Side-chain changes in a minibinder against ribosomal protein bL9

The site on large ribosomal subunit protein bL9 from Carboxydothermus hydrogenoformans sets lysines beside tyrosines and an asparagine. A binder must therefore accommodate positive charge, aromatic rings and a polar amide on one surface. All structures and outcomes here were computed, so any change in binding is a prediction, not a measurement.

Target sequence: MKVILLTEVKKLGKKGDVVEVAEGYGRNYLIAKGLAVEATEGKLKELQQQKEAANRRKEKELQEARSLAEKLKNIELVLYGKGGENGKLFGAITSKDIAEALEKNYQIKIDKRKLDLKENIKALGVYTVEVKLHPEVTAKLKVAVKEEGRG

Starting binder, 64 residues: SQEEIERHLSRREQELLRADMRVLRREAAGRVTDDDEDEVMRLFGEASDEEAAAAMRAARRLLQ

The two are predicted to dock like this:
Amino acid sequence: MKVILLTEVKKLGKKGDVVEVAEGYGRNYLIAKGLAVEATEGKLKELQQQKEAANRRKEKELQEARSLAEKLKNIELVLYGKGGENGKLFGAITSKDIAEALEKNYQIKIDKRKLDLKENIKALGVYTVEVKLHPEVTAKLKVAVKEEGRG
Amino acid sequence: SQEEIERHLSRREQELLRADMRVLRREAAGRVTDDDEDEVMRLFGEASDEEAAAAMRAARRLLQ
Repeated sequence: MKVILLTEVKKLGKKGDVVEVAEGYGRNYLIAKGLAVEATEGKLKELQQQKEAANRRKEKELQEARSLAEKLKNIELVLYGKGGENGKLFGAITSKDIAEALEKNYQIKIDKRKLDLKENIKALGVYTVEVKLHPEVTAKLKVAVKEEGRG
Repeated sequence: SQEEIERHLSRREQELLRADMRVLRREAAGRVTDDDEDEVMRLFGEASDEEAAAAMRAARRLLQ
């Protein structure tokens, strides 16, 4: 008989797996102990649809992260700050500033916590900031910090 | 007690009860072996519904 596991069973599989077992073992042990339910045709179809939907969501998230990484690869994000002496900023450029500029200038919304900025930027120059878009996807964003005209 | 409960079971029902209780006790200790699970699969696969039900009732009485 076919059963759907409600919990992991070491020799059979994991929660949600459909397995073929001897009828006595299935009915009198697995189902009787609440470790499984009988796999009806309707239940099997429902389970397959749920698995397919979960896989599609996972792949969509990965594809979206990769697409965004390609966009960020081609961007040089320009930020302006007030210059002090010797090319230093009066103040600092933060992850928040970078995230806001991305949204303003490119309509790209990034959670500032996804920006890997070890220290706030305190000097003019060009920086490479890593962006963690997905556990498997990291992008590199160029940030150019330039002196504000008169300020 | 298990001895008292087993006295009212057939030999086959006693085997089923012992196999089930072995898995239950070792599961609590995190030490269920492949042999323990194979024995349960074999015994319950071969047993009649009546024999298996008797063993399951006996196991419930022991666990309370």

Each trial altered the binder and was compared with the baseline, the best design up to that point.

Trial 1 made D49E/A52G in the binder's fourth helix. Asp49 had formed a salt bridge with target Arg27 and a hydrogen bond to target Asn28, against which Ala52 rested. The pair was predicted to destabilize the complex. Glu49 kept both partners but approached the like charge of target Glu23, while Gly52 only grazed Asn28. Repulsion, lost packing or glycine's flexibility could each have contributed.

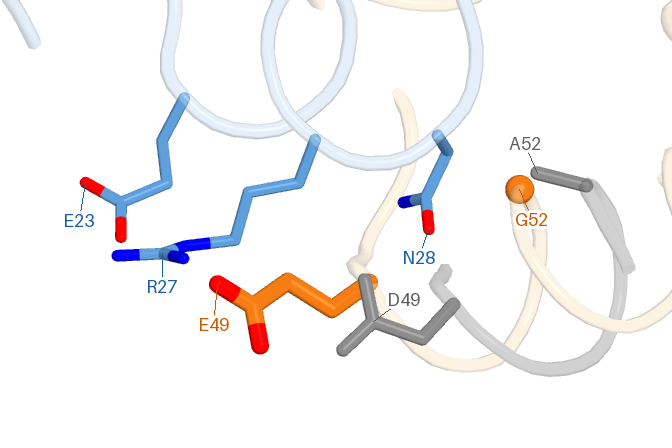
D49E/A52G near target Glu23, Arg27 and Asn28, with old side chains gray, new ones orange and target residues blue. These views use one predicted model apiece and draw its polar contacts as dashes; the description keeps to bonds found in a majority of the models.

Trial 2 combined D38H/V40L in the third helix, where Asp38 had packed and formed a salt bridge with target Lys11, and Val40 had lain against target Tyr29. The variant was a poorer predicted binder. It could not be placed reliably on the target, leaving the cause unresolved.

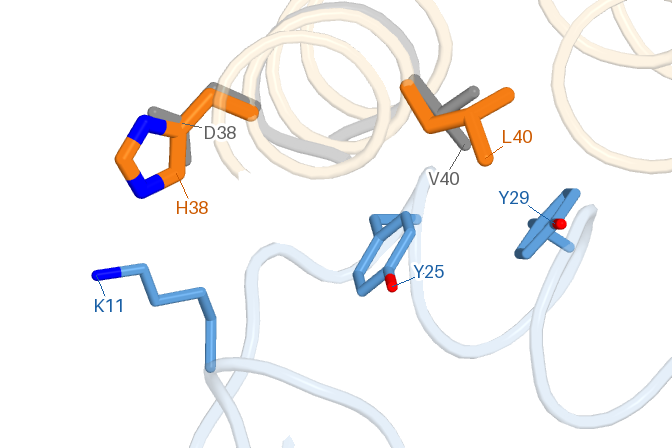
D38H/V40L with target Lys11, Tyr25 and Tyr29.

In trial 3, E37K/D38A replaced two acids of that helix. Glu37 had leaned on target Lys10 and Lys11, and Asp38 had paired with Lys11. A large loss was predicted, and no dependable binding geometry emerged. Removing both acids while adding a positive charge beside the target's lysines plausibly caused repulsion.

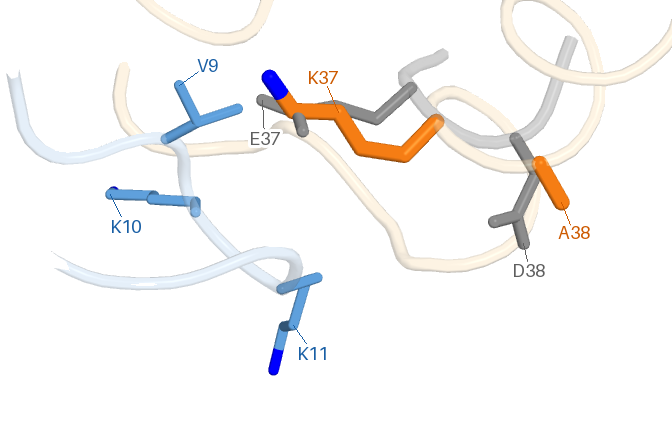
E37K/D38A with target Val9, Lys10 and Lys11.

Trial 4 tested V32I in a binder loop, where Val32 had made a backbone hydrogen bond to target Lys10. Predicted binding was essentially unchanged, and valine stayed. Ile32 only brushed Lys10, so its extra carbon apparently found little to cover.

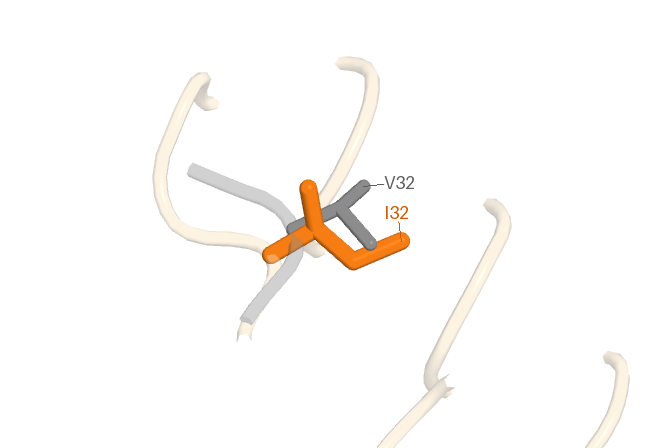
V32I, with no target residue near enough to be drawn.

Trial 5 introduced D38I/D49N, replacing the binder's partners for target Lys11 and for target Arg27 and Asn28. This was computed to be unfavorable. Ile38 still packed on Lys11 and Asn49 still hydrogen-bonded to Asn28, but both salt bridges disappeared. Binder Asp34 formed a new one with Lys11, which seemingly did not compensate.

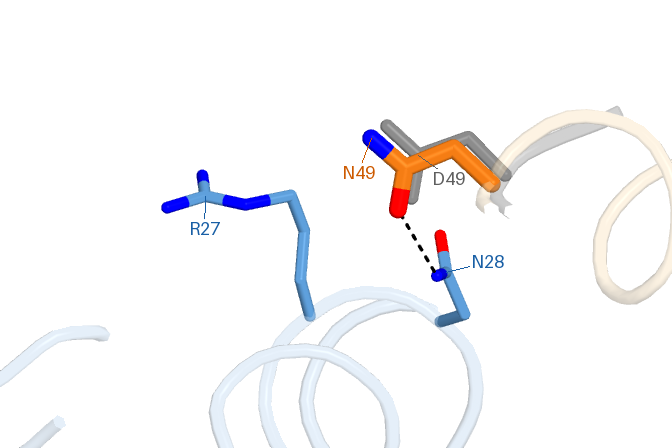
D49N with target Arg27 and Asn28.

Trial 6 made M41F in the third helix, where Met41 had rested on target Tyr25. The change was expected to hurt greatly. The variant's position on the target was uncertain, but a rigid ring may not have fitted where a flexible methionine did.

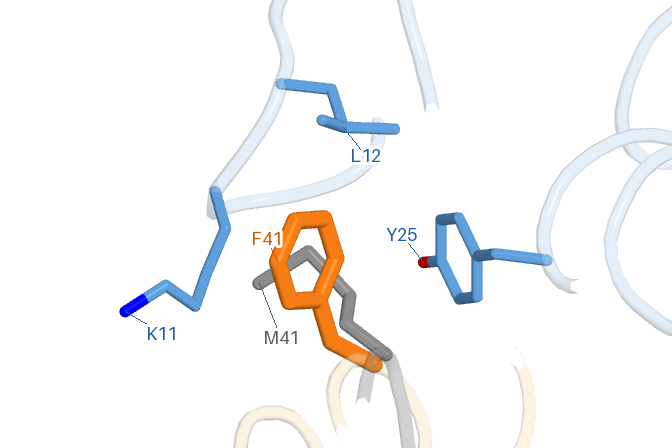
M41F with target Lys11, Leu12 and Tyr25.

Trial 7 applied V40A to the binder valine lying against target Tyr29. The result was a predicted loss, with no trustworthy model of the interface. Alanine was probably too short to cover the ring.

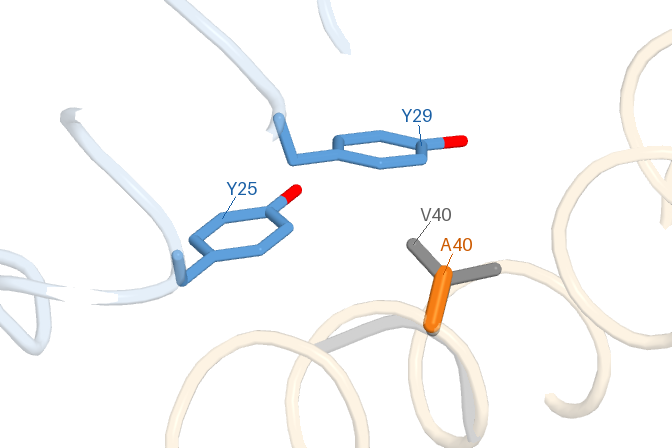
V40A with target Tyr25 and Tyr29.

Trial 8 made E37M, at the glutamate that had touched target Lys10 and Lys11 without forming a salt bridge. It was predicted to stabilize the complex and became the baseline. Met37 packed on Lys10, while the backbone hydrogen bond from binder Val32 was lost. A lysine has a hydrocarbon stem beneath its charged tip, and methionine likely suited that stem better than an unpaired acid did.

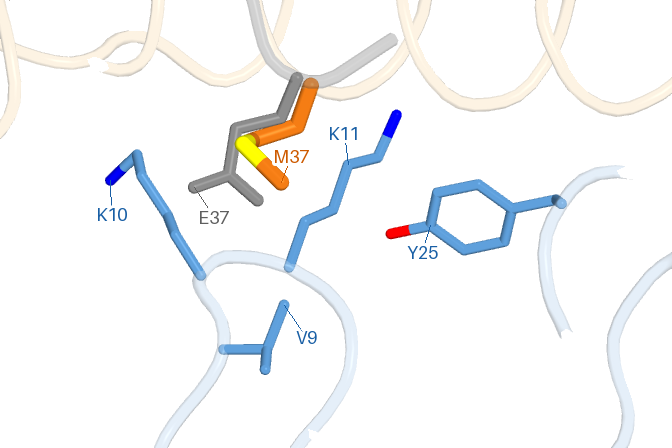
E37M with target Val9, Lys10, Lys11 and Tyr25.

Trial 9 tested V40P on this baseline, in which Val40 touched target Tyr25 as well as Tyr29. The change was expected to hurt. Pro40 scarcely reached either ring. Although binder Asp34 gained a hydrogen bond to the backbone of target Lys11 and Met41 reached target Leu12, Asp34 lost its salt bridge to Lys10 and binder Phe44 left Asn28. Proline may have distorted the helix besides covering less of the tyrosines.

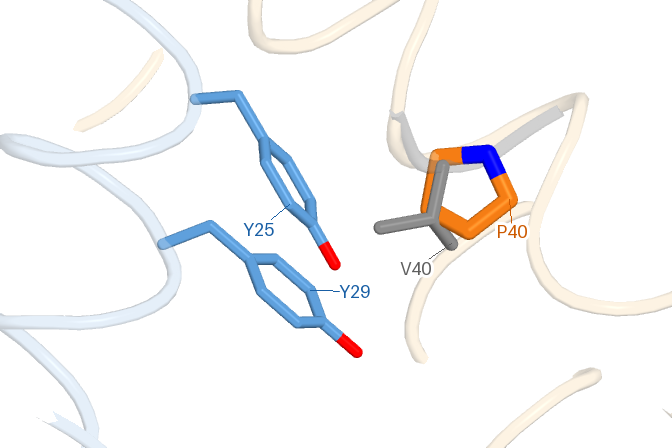
V40P with target Tyr25 and Tyr29.

Trial 10 joined V32L/F44W. Val32 now rested on target Lys10, while Phe44, in the third helix, lay against target Tyr25, Asn28 and Tyr29 and shared a backbone-to-backbone hydrogen bond with Tyr25. The pair gave a predicted gain and was carried forward with Met37. Both new residues kept these contacts. Binder Asp20 gained packing and a hydrogen bond with Tyr29, and Met41 reached target Leu12, though Val40 left Tyr25. The broader indole may have filled the space by the tyrosines better, but the gain could not be assigned to either change.

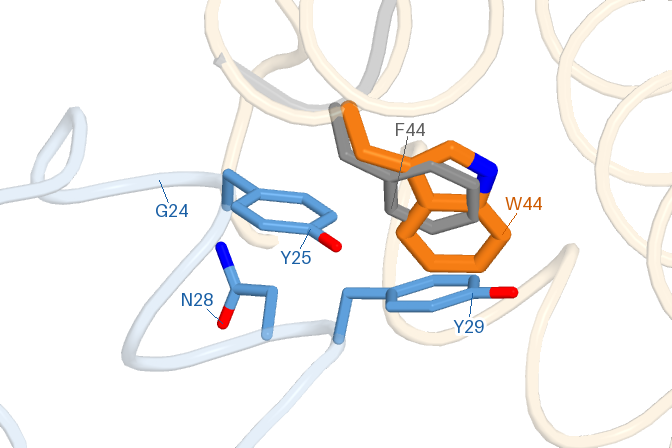
F44W with target Gly24, Tyr25, Asn28 and Tyr29.

Trial 11 made D49N alone, on a baseline where Asp49 hydrogen-bonded to target Asn28 but no longer paired with Arg27. The computed effect was negligible, and aspartate stayed. Asn49 kept the hydrogen bond, suggesting that the charge was dispensable here.

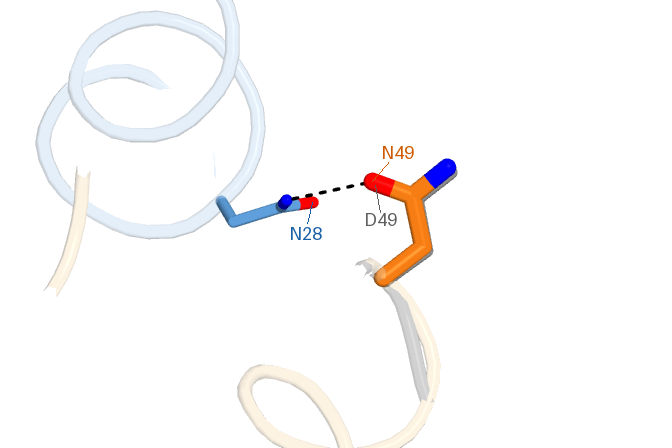
D49N with target Asn28.

Trial 12 made D38H/W44F, altering the binder's salt bridge to target Lys11 and the ring lying against target Tyr25, Asn28 and Tyr29. This was predicted to destabilize the complex strongly. His38 kept only packing on Lys11. Phe44 retained the tryptophan's contacts and Val40 regained Tyr25, but binder Met56 left Tyr29 and binder Arg60 lost a hydrogen bond to the backbone of target Ala32. The smaller ring may have reseated the fourth helix, although histidine, also present in trial 2, could have been responsible.

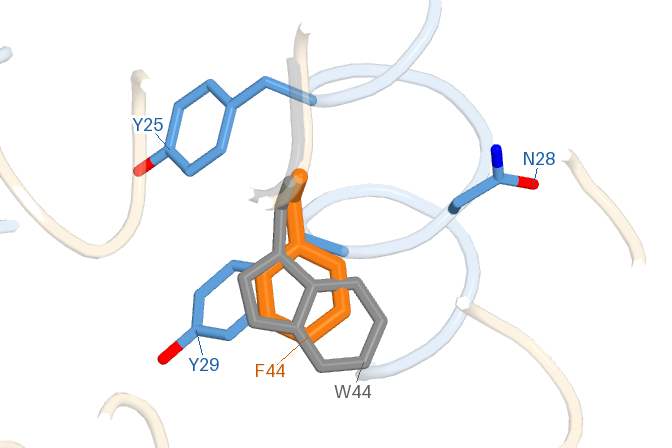
W44F with target Tyr25, Asn28 and Tyr29.

Trial 13 combined D20Q/L32M. Asp20, in the second helix, had packed and hydrogen-bonded with target Tyr29 and formed a salt bridge with target Lys33, while Leu32 had covered target Lys10. The variant was a much poorer predicted binder and could not be positioned with confidence. Losing the acid's pairing with Lys33 was a plausible cause, though L32M was not tested separately.

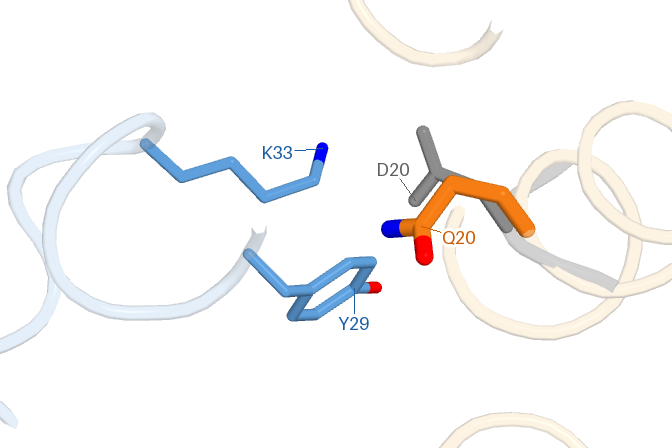
D20Q laid onto the earlier design's pose, with target Tyr29 and Lys33.

Trial 14 introduced A52D where the binder's alanine sat against target Asn28. It was computed to be highly unfavorable, and no reliable arrangement of the chains was found. This close contact probably offered neither room nor enough water for a carboxylate.

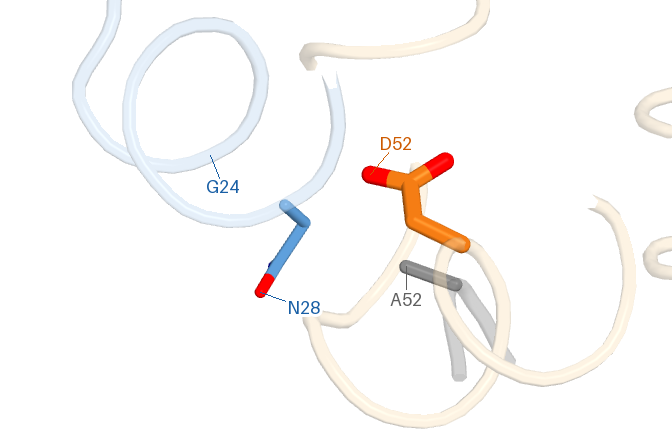
A52D laid onto the earlier design's pose, with target Gly24 and Asn28.

Trial 15 tested D34E in the third helix, where Asp34 had formed a salt bridge with target Lys10 and touched Lys11. Predicted binding stayed about level, and the change was not kept. Glu34 made only glancing contact with both lysines, so that salt bridge seemingly contributed little.

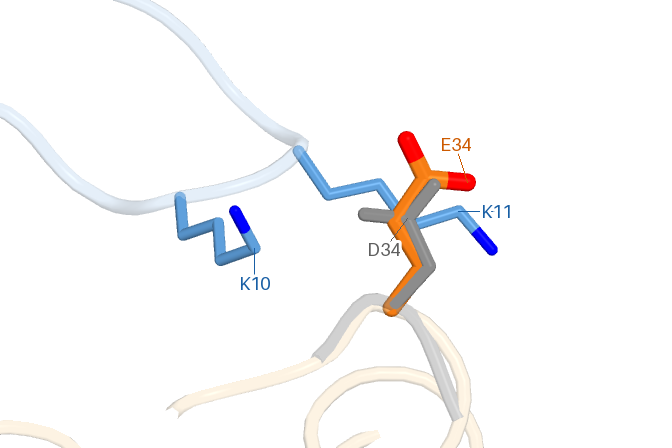
D34E with target Lys10 and Lys11.

Trial 16 made D38N at the binder acid paired with target Lys11. It was computed to be roughly neutral, and aspartate remained. Asn38 preserved the packing and replaced the salt bridge with a hydrogen bond, suggesting that a compact polar partner sufficed.

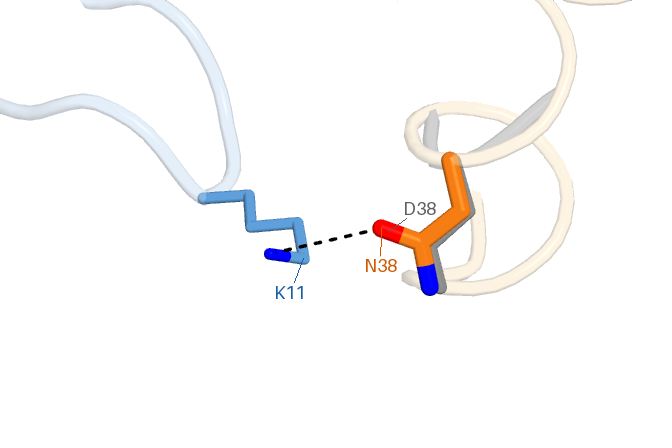
D38N with target Lys11.

The best design was thus the one from trial 10, carrying V32L/E37M/F44W. It was a far better predicted binder than the start, with a confidently modelled interface.

Final binder: SQEEIERHLSRREQELLRADMRVLRREAAGRLTDDDMDEVMRLWGEASDEEAAAAMRAARRLLQ

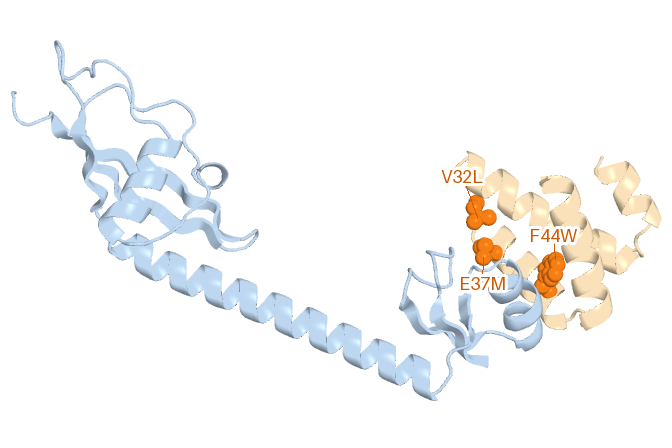
The final complex, target pale blue and binder pale orange, with side chains that differ from the start as orange spheres.

Overall, the predictions favored a nonpolar core on the binder's third helix: valine at 40 against target Tyr29, flexible methionine at 41 against target Leu12 and Tyr25, and a large aromatic at 44 against both tyrosines and Asn28. Tryptophan there was favored together with leucine at 32, which joined methionine at 37 in covering target Lys10. On the fourth helix, position 52 suited a small alanine against Asn28, while Met56 and Arg60 supplied contacts that were never varied.

Around this core, the predictions favored polar partners. Aspartate or asparagine served at binder positions 38 and 49, facing target Lys11 and Asn28, and either acid served at 34. Asp20, facing target Tyr29 and Lys33, appeared worth keeping. The predictions argued against alanine or proline at 40, phenylalanine at 41 and aspartate at 52 and, on evidence from paired changes only, against lysine at 37, histidine, isoleucine or alanine at 38, and glycine at 52.